Designing a small binder for a cyanobacterial YbjN domain protein

The target is a YbjN domain-containing protein from Cyanobacteriota, and the sequence used here may represent just one domain of it.

Target sequence: MNASPQDTSSTPSIFQTITFFFKEYDLSFLEIEKDKALSLGFEGKNGEYNGLAIAREEENQMVFYSICPVKTPESKRLTIAEFITKANYGLIIGNFELDFKDGEIRYKTSIDVENEKLTSALIKQLVFTNVAMMDKYLPGILSVIYGNASPDEAISQVED

Starting binder, a 64-residue miniprotein: ELTVDEVIELLAAYIEKKYGIEVSYENLKESYEALVEEGYEPILADIMRRVKEYLETGDIEYLR

The site on the target combines helix residues S75, K76, P139, L142, S143, I145 and Y146 with loop residues N46, G47, P69, V70, K71, P73, G147 and N148. All structures here are computed, and each verdict rests on a predicted interface, with no affinity measured. Mutations are always in the binder, and each design is compared with its parent, the best design up to that point.

Q: The starting binder has no reliable placement on the target, so its residues have no known partners. What comes of V23F+N27I, in a loop and helix 2 respectively?

A: The pair is disfavored by the calculation. Both side chains become larger or more hydrophobic, but the placement stays uncertain and neither change can be singled out.

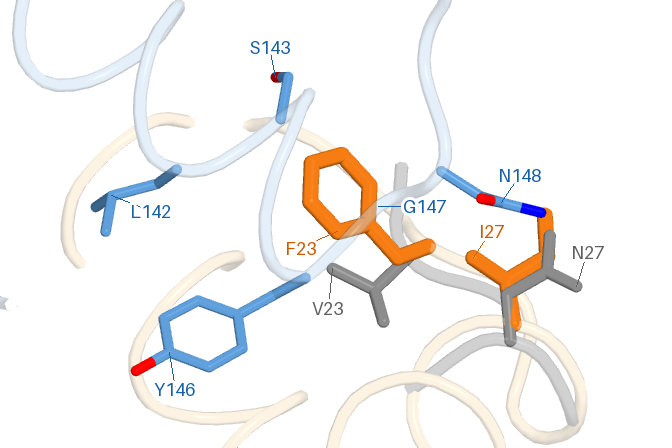
V23F+N27I near target L142, Y146 and N148, with the old binder laid onto the new pose, old side chains in gray, new ones in orange and target residues in blue. These views use one predicted model apiece and draw its polar contacts as dashes; a bond that most other predictions lack is treated as absent in the text.

Q: What if V23G removes that loop side chain altogether?

A: This design is predicted to bind worse, and its position remains unresolved. Glycine may loosen the loop, though there are no contacts to support that explanation.

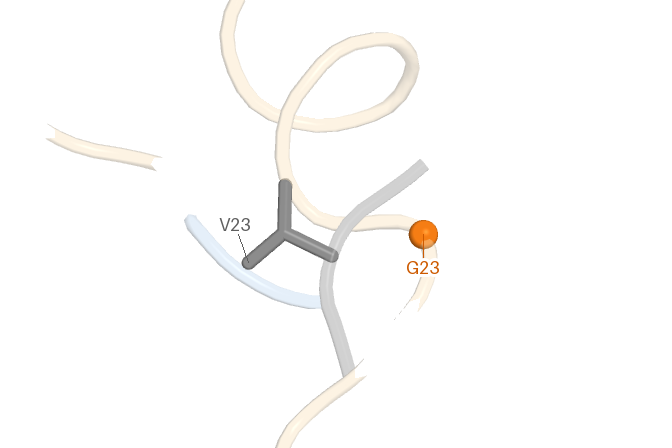
V23G, with the old binder laid onto the new pose and no target residue near enough to draw.

Q: How does E22H+V23Y fare, with rings at two neighboring loop positions?

A: It is inferior by the score and still lacks a dependable pose. Position 23 has now taken both larger and smaller residues without benefit, although the larger ones came with other mutations.

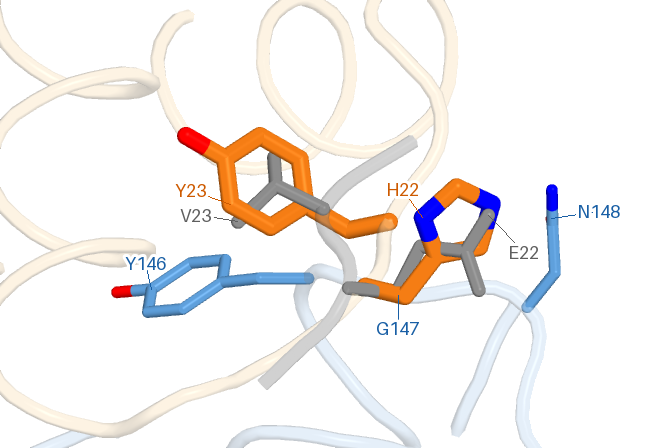
E22H+V23Y with target Y146, G147 and N148.

Q: What does I21Y do, replacing a branched hydrophobic residue in the same loop with an aromatic one?

A: It is predicted to weaken binding. The model cannot place this binder with confidence either, so the cause is unknown.

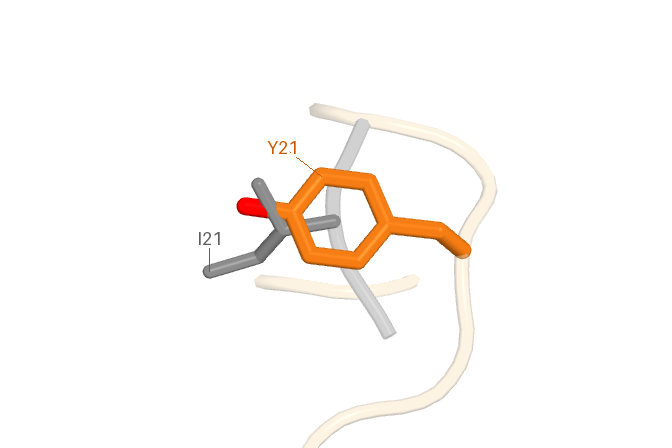
I21Y, with the old binder laid onto the new pose and no target residue within drawing range.

Q: And V23I+N27H, a modest enlargement in the loop together with a polar ring in helix 2?

A: The calculation disfavors it, and no trustworthy contacts emerge. Even this conservative replacement for V23 brings no gain, though N27H may share the responsibility.

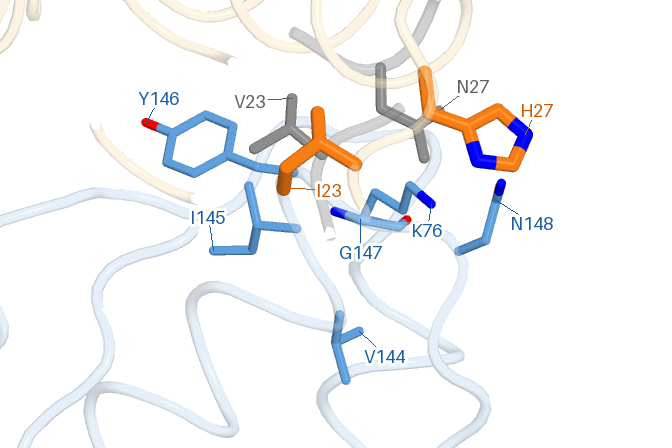
V23I+N27H with target K76, I145, Y146 and N148.

Q: What happens when I21S makes loop position 21 small and polar?

A: Binding is predicted to be worse, with the pose still in doubt. Since tyrosine also loses here, the position may prefer a medium-sized aliphatic side chain.

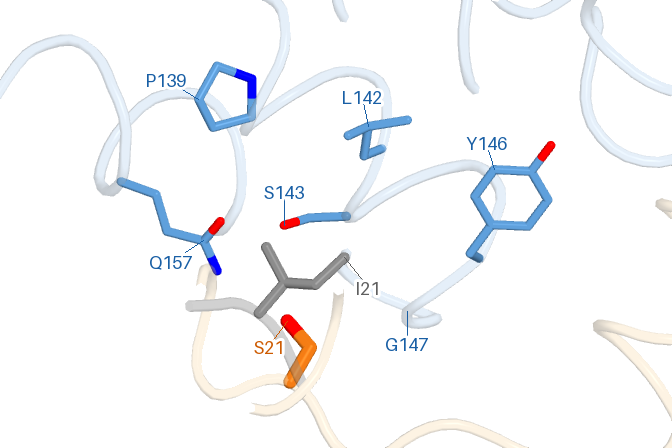
I21S with target P139, L142, S143 and Y146.

Q: What about Y40H, which exchanges one ring for another in the loop before helix 3?

A: The score is essentially unchanged. The binder remains without a settled position, and the starting design stays the parent.

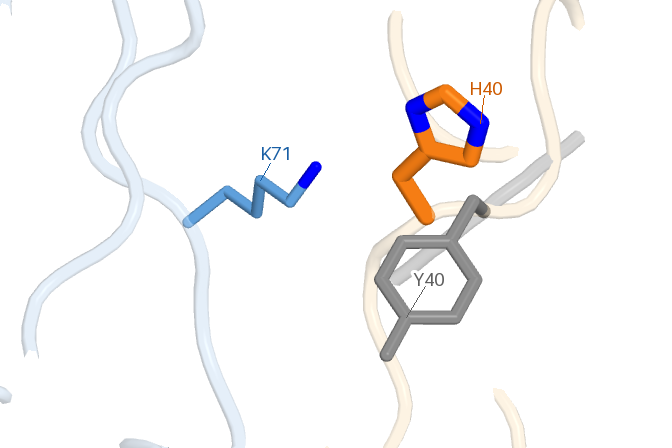
Y40H beside target K71.

Q: What follows from I21V+E22K, which shortens one loop residue and reverses the charge of the next?

A: The pair is favored by the calculation and becomes the new parent. The binder now has a credible pose, in which V21 rests against target P139 and K22 grazes target G147. Valine keeps the aliphatic character that tyrosine and serine lack, which plausibly suits a proline ring. The target is acidic overall, so trading glutamate for lysine could also help, but the two effects cannot be separated.

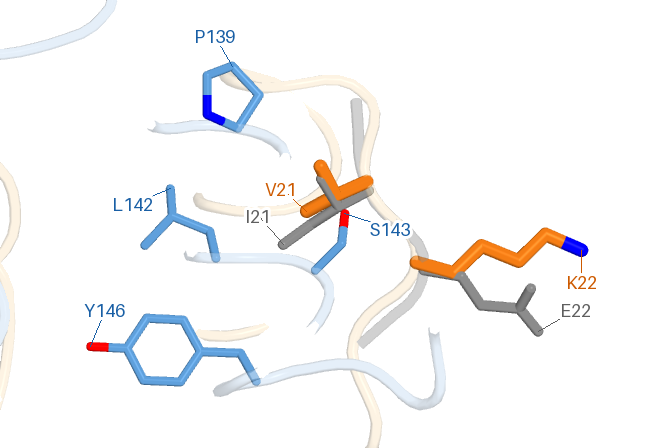
I21V+E22K with target P139, L142, S143 and Y146.

Q: In this parent, E38 in helix 2 forms a salt bridge with target R77. What is the effect of E38Q?

A: It is predicted to weaken binding, and confidence in the pose is lost. Glutamine is about the size of glutamate but uncharged, so the missing attraction to the arginine is the likely cause.

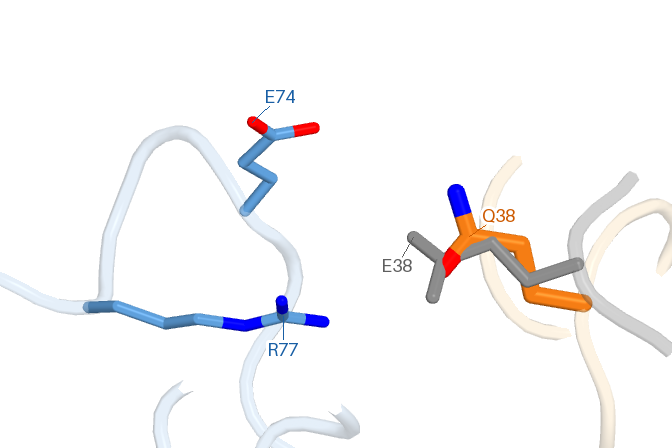
E38Q near target E74 and R77, with the variant laid onto the earlier design's pose.

Q: Loop residue K22 only brushes target G147. How does K22Y compare?

A: It is far inferior by the score, and the binder no longer has a reliable placement. So faint a contact does not explain so large a drop. The lysine's charge or flexibility may matter, which would also fit the loss seen with histidine here, although that design included V23Y.

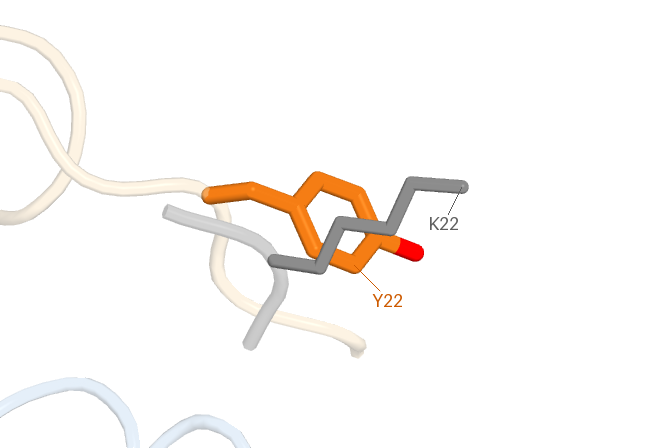
K22Y, with no target residue close enough to appear.

Q: L28 in helix 2 lies against target Y146, and L44 in helix 3 against target P69 and V70. What does L28I+L44I do?

A: The design is predicted to bind worse, and its pose becomes uncertain. Isoleucine is just as hydrophobic as leucine but branches next to the backbone, which can disturb both a helix and a close fit. Either mutation, or both, could be responsible.

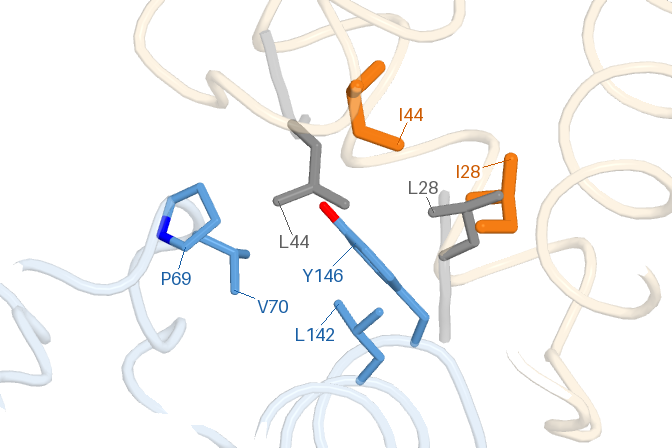
L28I+L44I with target P69, V70, L142 and Y146.

Q: What about L44Y alone, at that same contact with target P69 and V70?

A: This is disfavored by the calculation, which again cannot settle on a placement. Together with the isoleucine design, it suggests that leucine's shape suits this spot better than a ring or a differently branched chain.

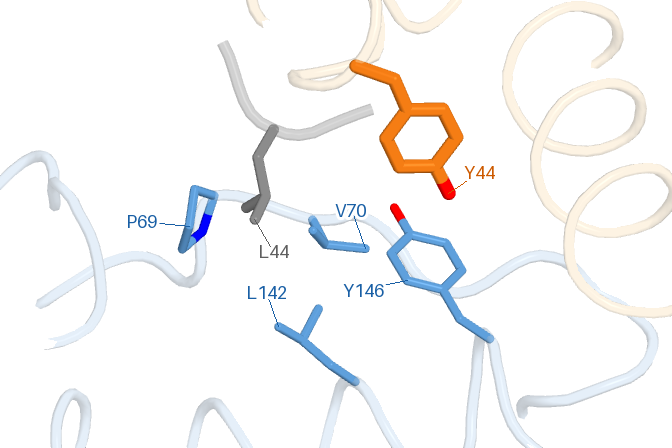
L44Y near target P69, V70, L142 and Y146, with the variant laid onto the earlier design's pose.

Q: In helix 3, P42 lightly touches target Y146 and I43 sits against it. What results from P42A+I43E?

A: Predicted binding is much worse, and no dependable pose survives. A charged glutamate is probably a poor substitute for isoleucine against an aromatic ring. Removing the proline may also alter the start of the helix, so the loss belongs to the pair.

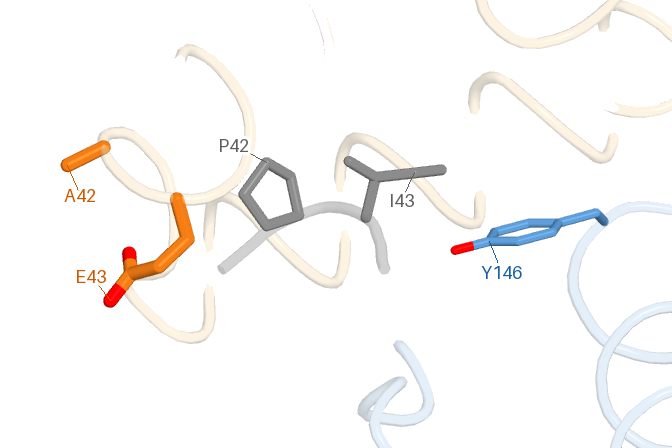
P42A+I43E near target Y146, with the variant laid onto the earlier design's pose.

Q: L35 in helix 2 makes only glancing contact with target K71 and P73. How does L35Y fare?

A: It is predicted to strengthen binding and is carried forward into the parent. Y35 itself has no consistent partner on the target. Elsewhere, binder E30 comes to rest on target P73, while binder V21 leaves target P139 and binder V23 leaves target Y146. The tyrosine may act indirectly by shifting how the binder sits, but the contacts alone do not account for the gain.

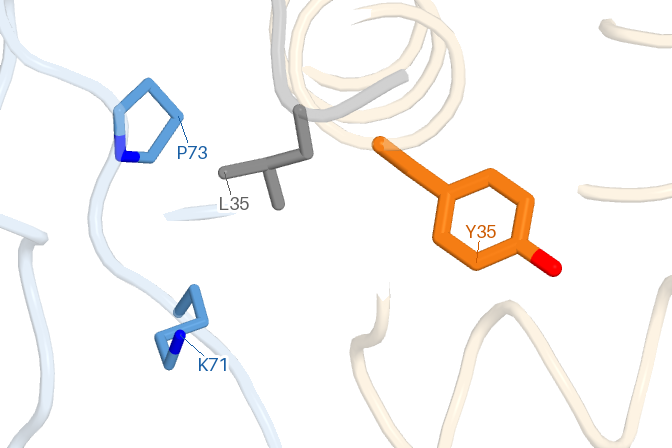
L35Y with target K71 and P73.

Q: S31 in helix 2 nestles against target Y146. What happens when S31A removes its hydroxyl?

A: The result is inferior by the score. A31 still meets target Y146, but binder E30 loses its contact with target P73. Alanine is usually comfortable in a helix, so serine's particular shape or polarity may help position this stretch.

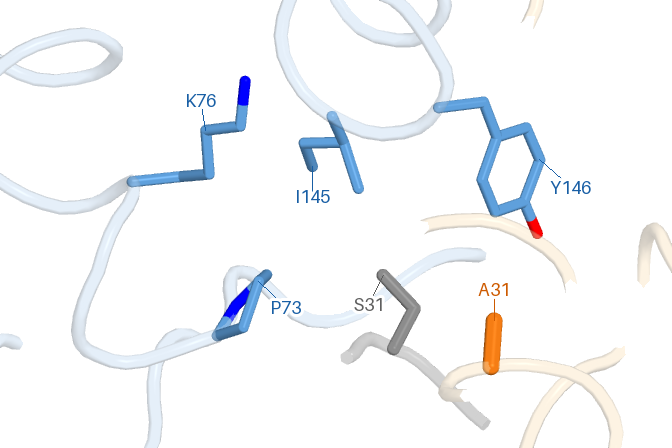
S31A with target P73, K76, I145 and Y146.

Q: L10 in helix 1 has no regular target contact. Loop residue S24 shares a backbone hydrogen bond with target Y146, lies against target G147 and hydrogen bonds to target N148. What does L10Y+S24D bring?

A: The calculation favors it, and both mutations join the parent. Y10 likewise has no lasting contact with the target. D24 keeps the backbone bond to target Y146 and lies against target G147 and N148, but neither it nor binder N27 retains a hydrogen bond to that asparagine. Aspartate often caps the start of a helix and might steady helix 2, though the contacts leave the gain unexplained and neither mutation is tested alone.

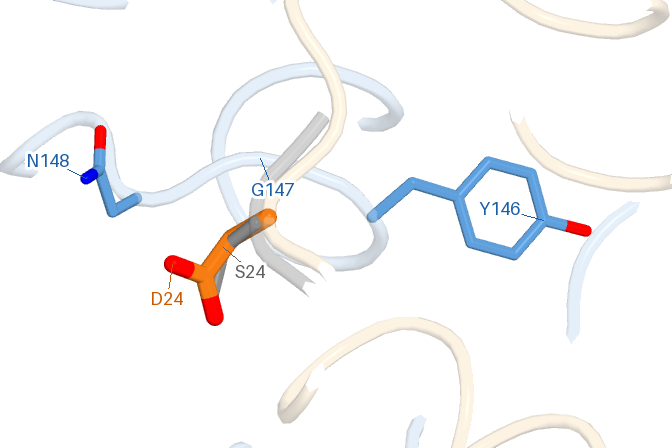
L10Y+S24D, showing the area around target Y146, G147 and N148.

Q: In helix 2, S31 rests on target Y146, while A34 has no steady partner. What is the outcome of S31V+A34D?

A: The design is strongly disfavored by the calculation, despite making new contacts. V31 reaches target P73, K76, I145 and Y146, and D34 meets target P73 and hydrogen bonds to target S75. Binder N27 trades its bond to the backbone of target G147 for bonds to target K76 and the backbones of I145 and Y146. Binder E30 loses both its packing against target P73 and its hydrogen bond to target S75.

The pair seems to push helix 2 into a less favorable arrangement. Both designs that replace S31 lose the contact between binder E30 and target P73, which points to a role for the serine, although A34D may contribute here.

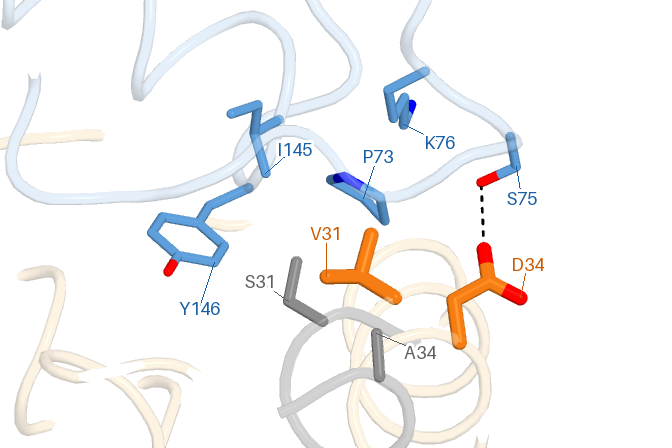
S31V+A34D with target P73, S75, K76, I145 and Y146.

The best design overall is L10Y+I21V+E22K+S24D+L35Y. It is far superior to the starting binder by the score, and its interface is predicted with confidence.

Final sequence: ELTVDEVIEYLAAYIEKKYGVKVDYENLKESYEAYVEEGYEPILADIMRRVKEYLETGDIEYLR

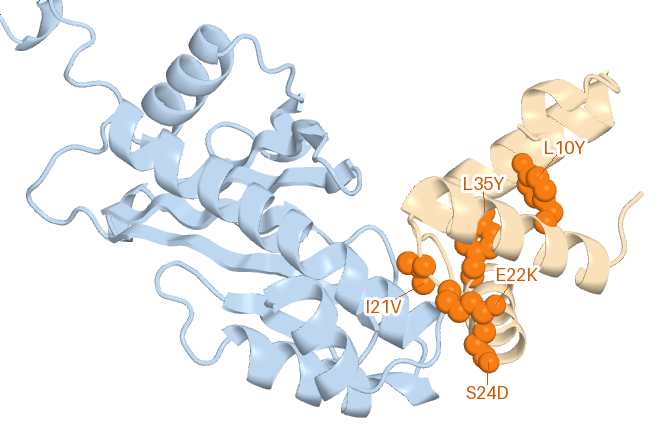
The whole final complex, with the target in pale blue, the binder in pale orange and the side chains that differ from the start as orange spheres.

The predictions favor a binder that surrounds target Y146. In the final model, binder I15, L28 and I43 supply aliphatic side chains around it, and the small S31 sits against it. Binder E41 hydrogen bonds to this tyrosine, and binder D24 pairs with its backbone. Nearby, binder Y19 and V21 cover target L142, and binder N27 bonds to the backbone of target G147.

Along the target loop from P69 to P73, the modelled fit combines packing with polar bonds. Binder P42 and I43 rest on target P69, and I43 also shares a backbone hydrogen bond with it. Binder E41 lies along target V70 and K71 and bonds to the K71 backbone, while binder E30 spans target P73 and S75. Several of these binder positions are never mutated, so their importance is inferred from the model alone.

The calculation also favors keeping valine at binder positions 21 and 23, lysine at 22, serine at 31, glutamate at 38, leucine at 44 and tyrosine at 35, although some of these make no direct contact in the final model. It disfavors tyrosine at 21, 22 or 44, serine at 21, and the paired changes that put isoleucine at 28 and 44, a charge at 43, or more bulk at 31 and 34. Extra contacts alone do not improve predicted binding to this target, and the favored designs keep a close fit around its Y146.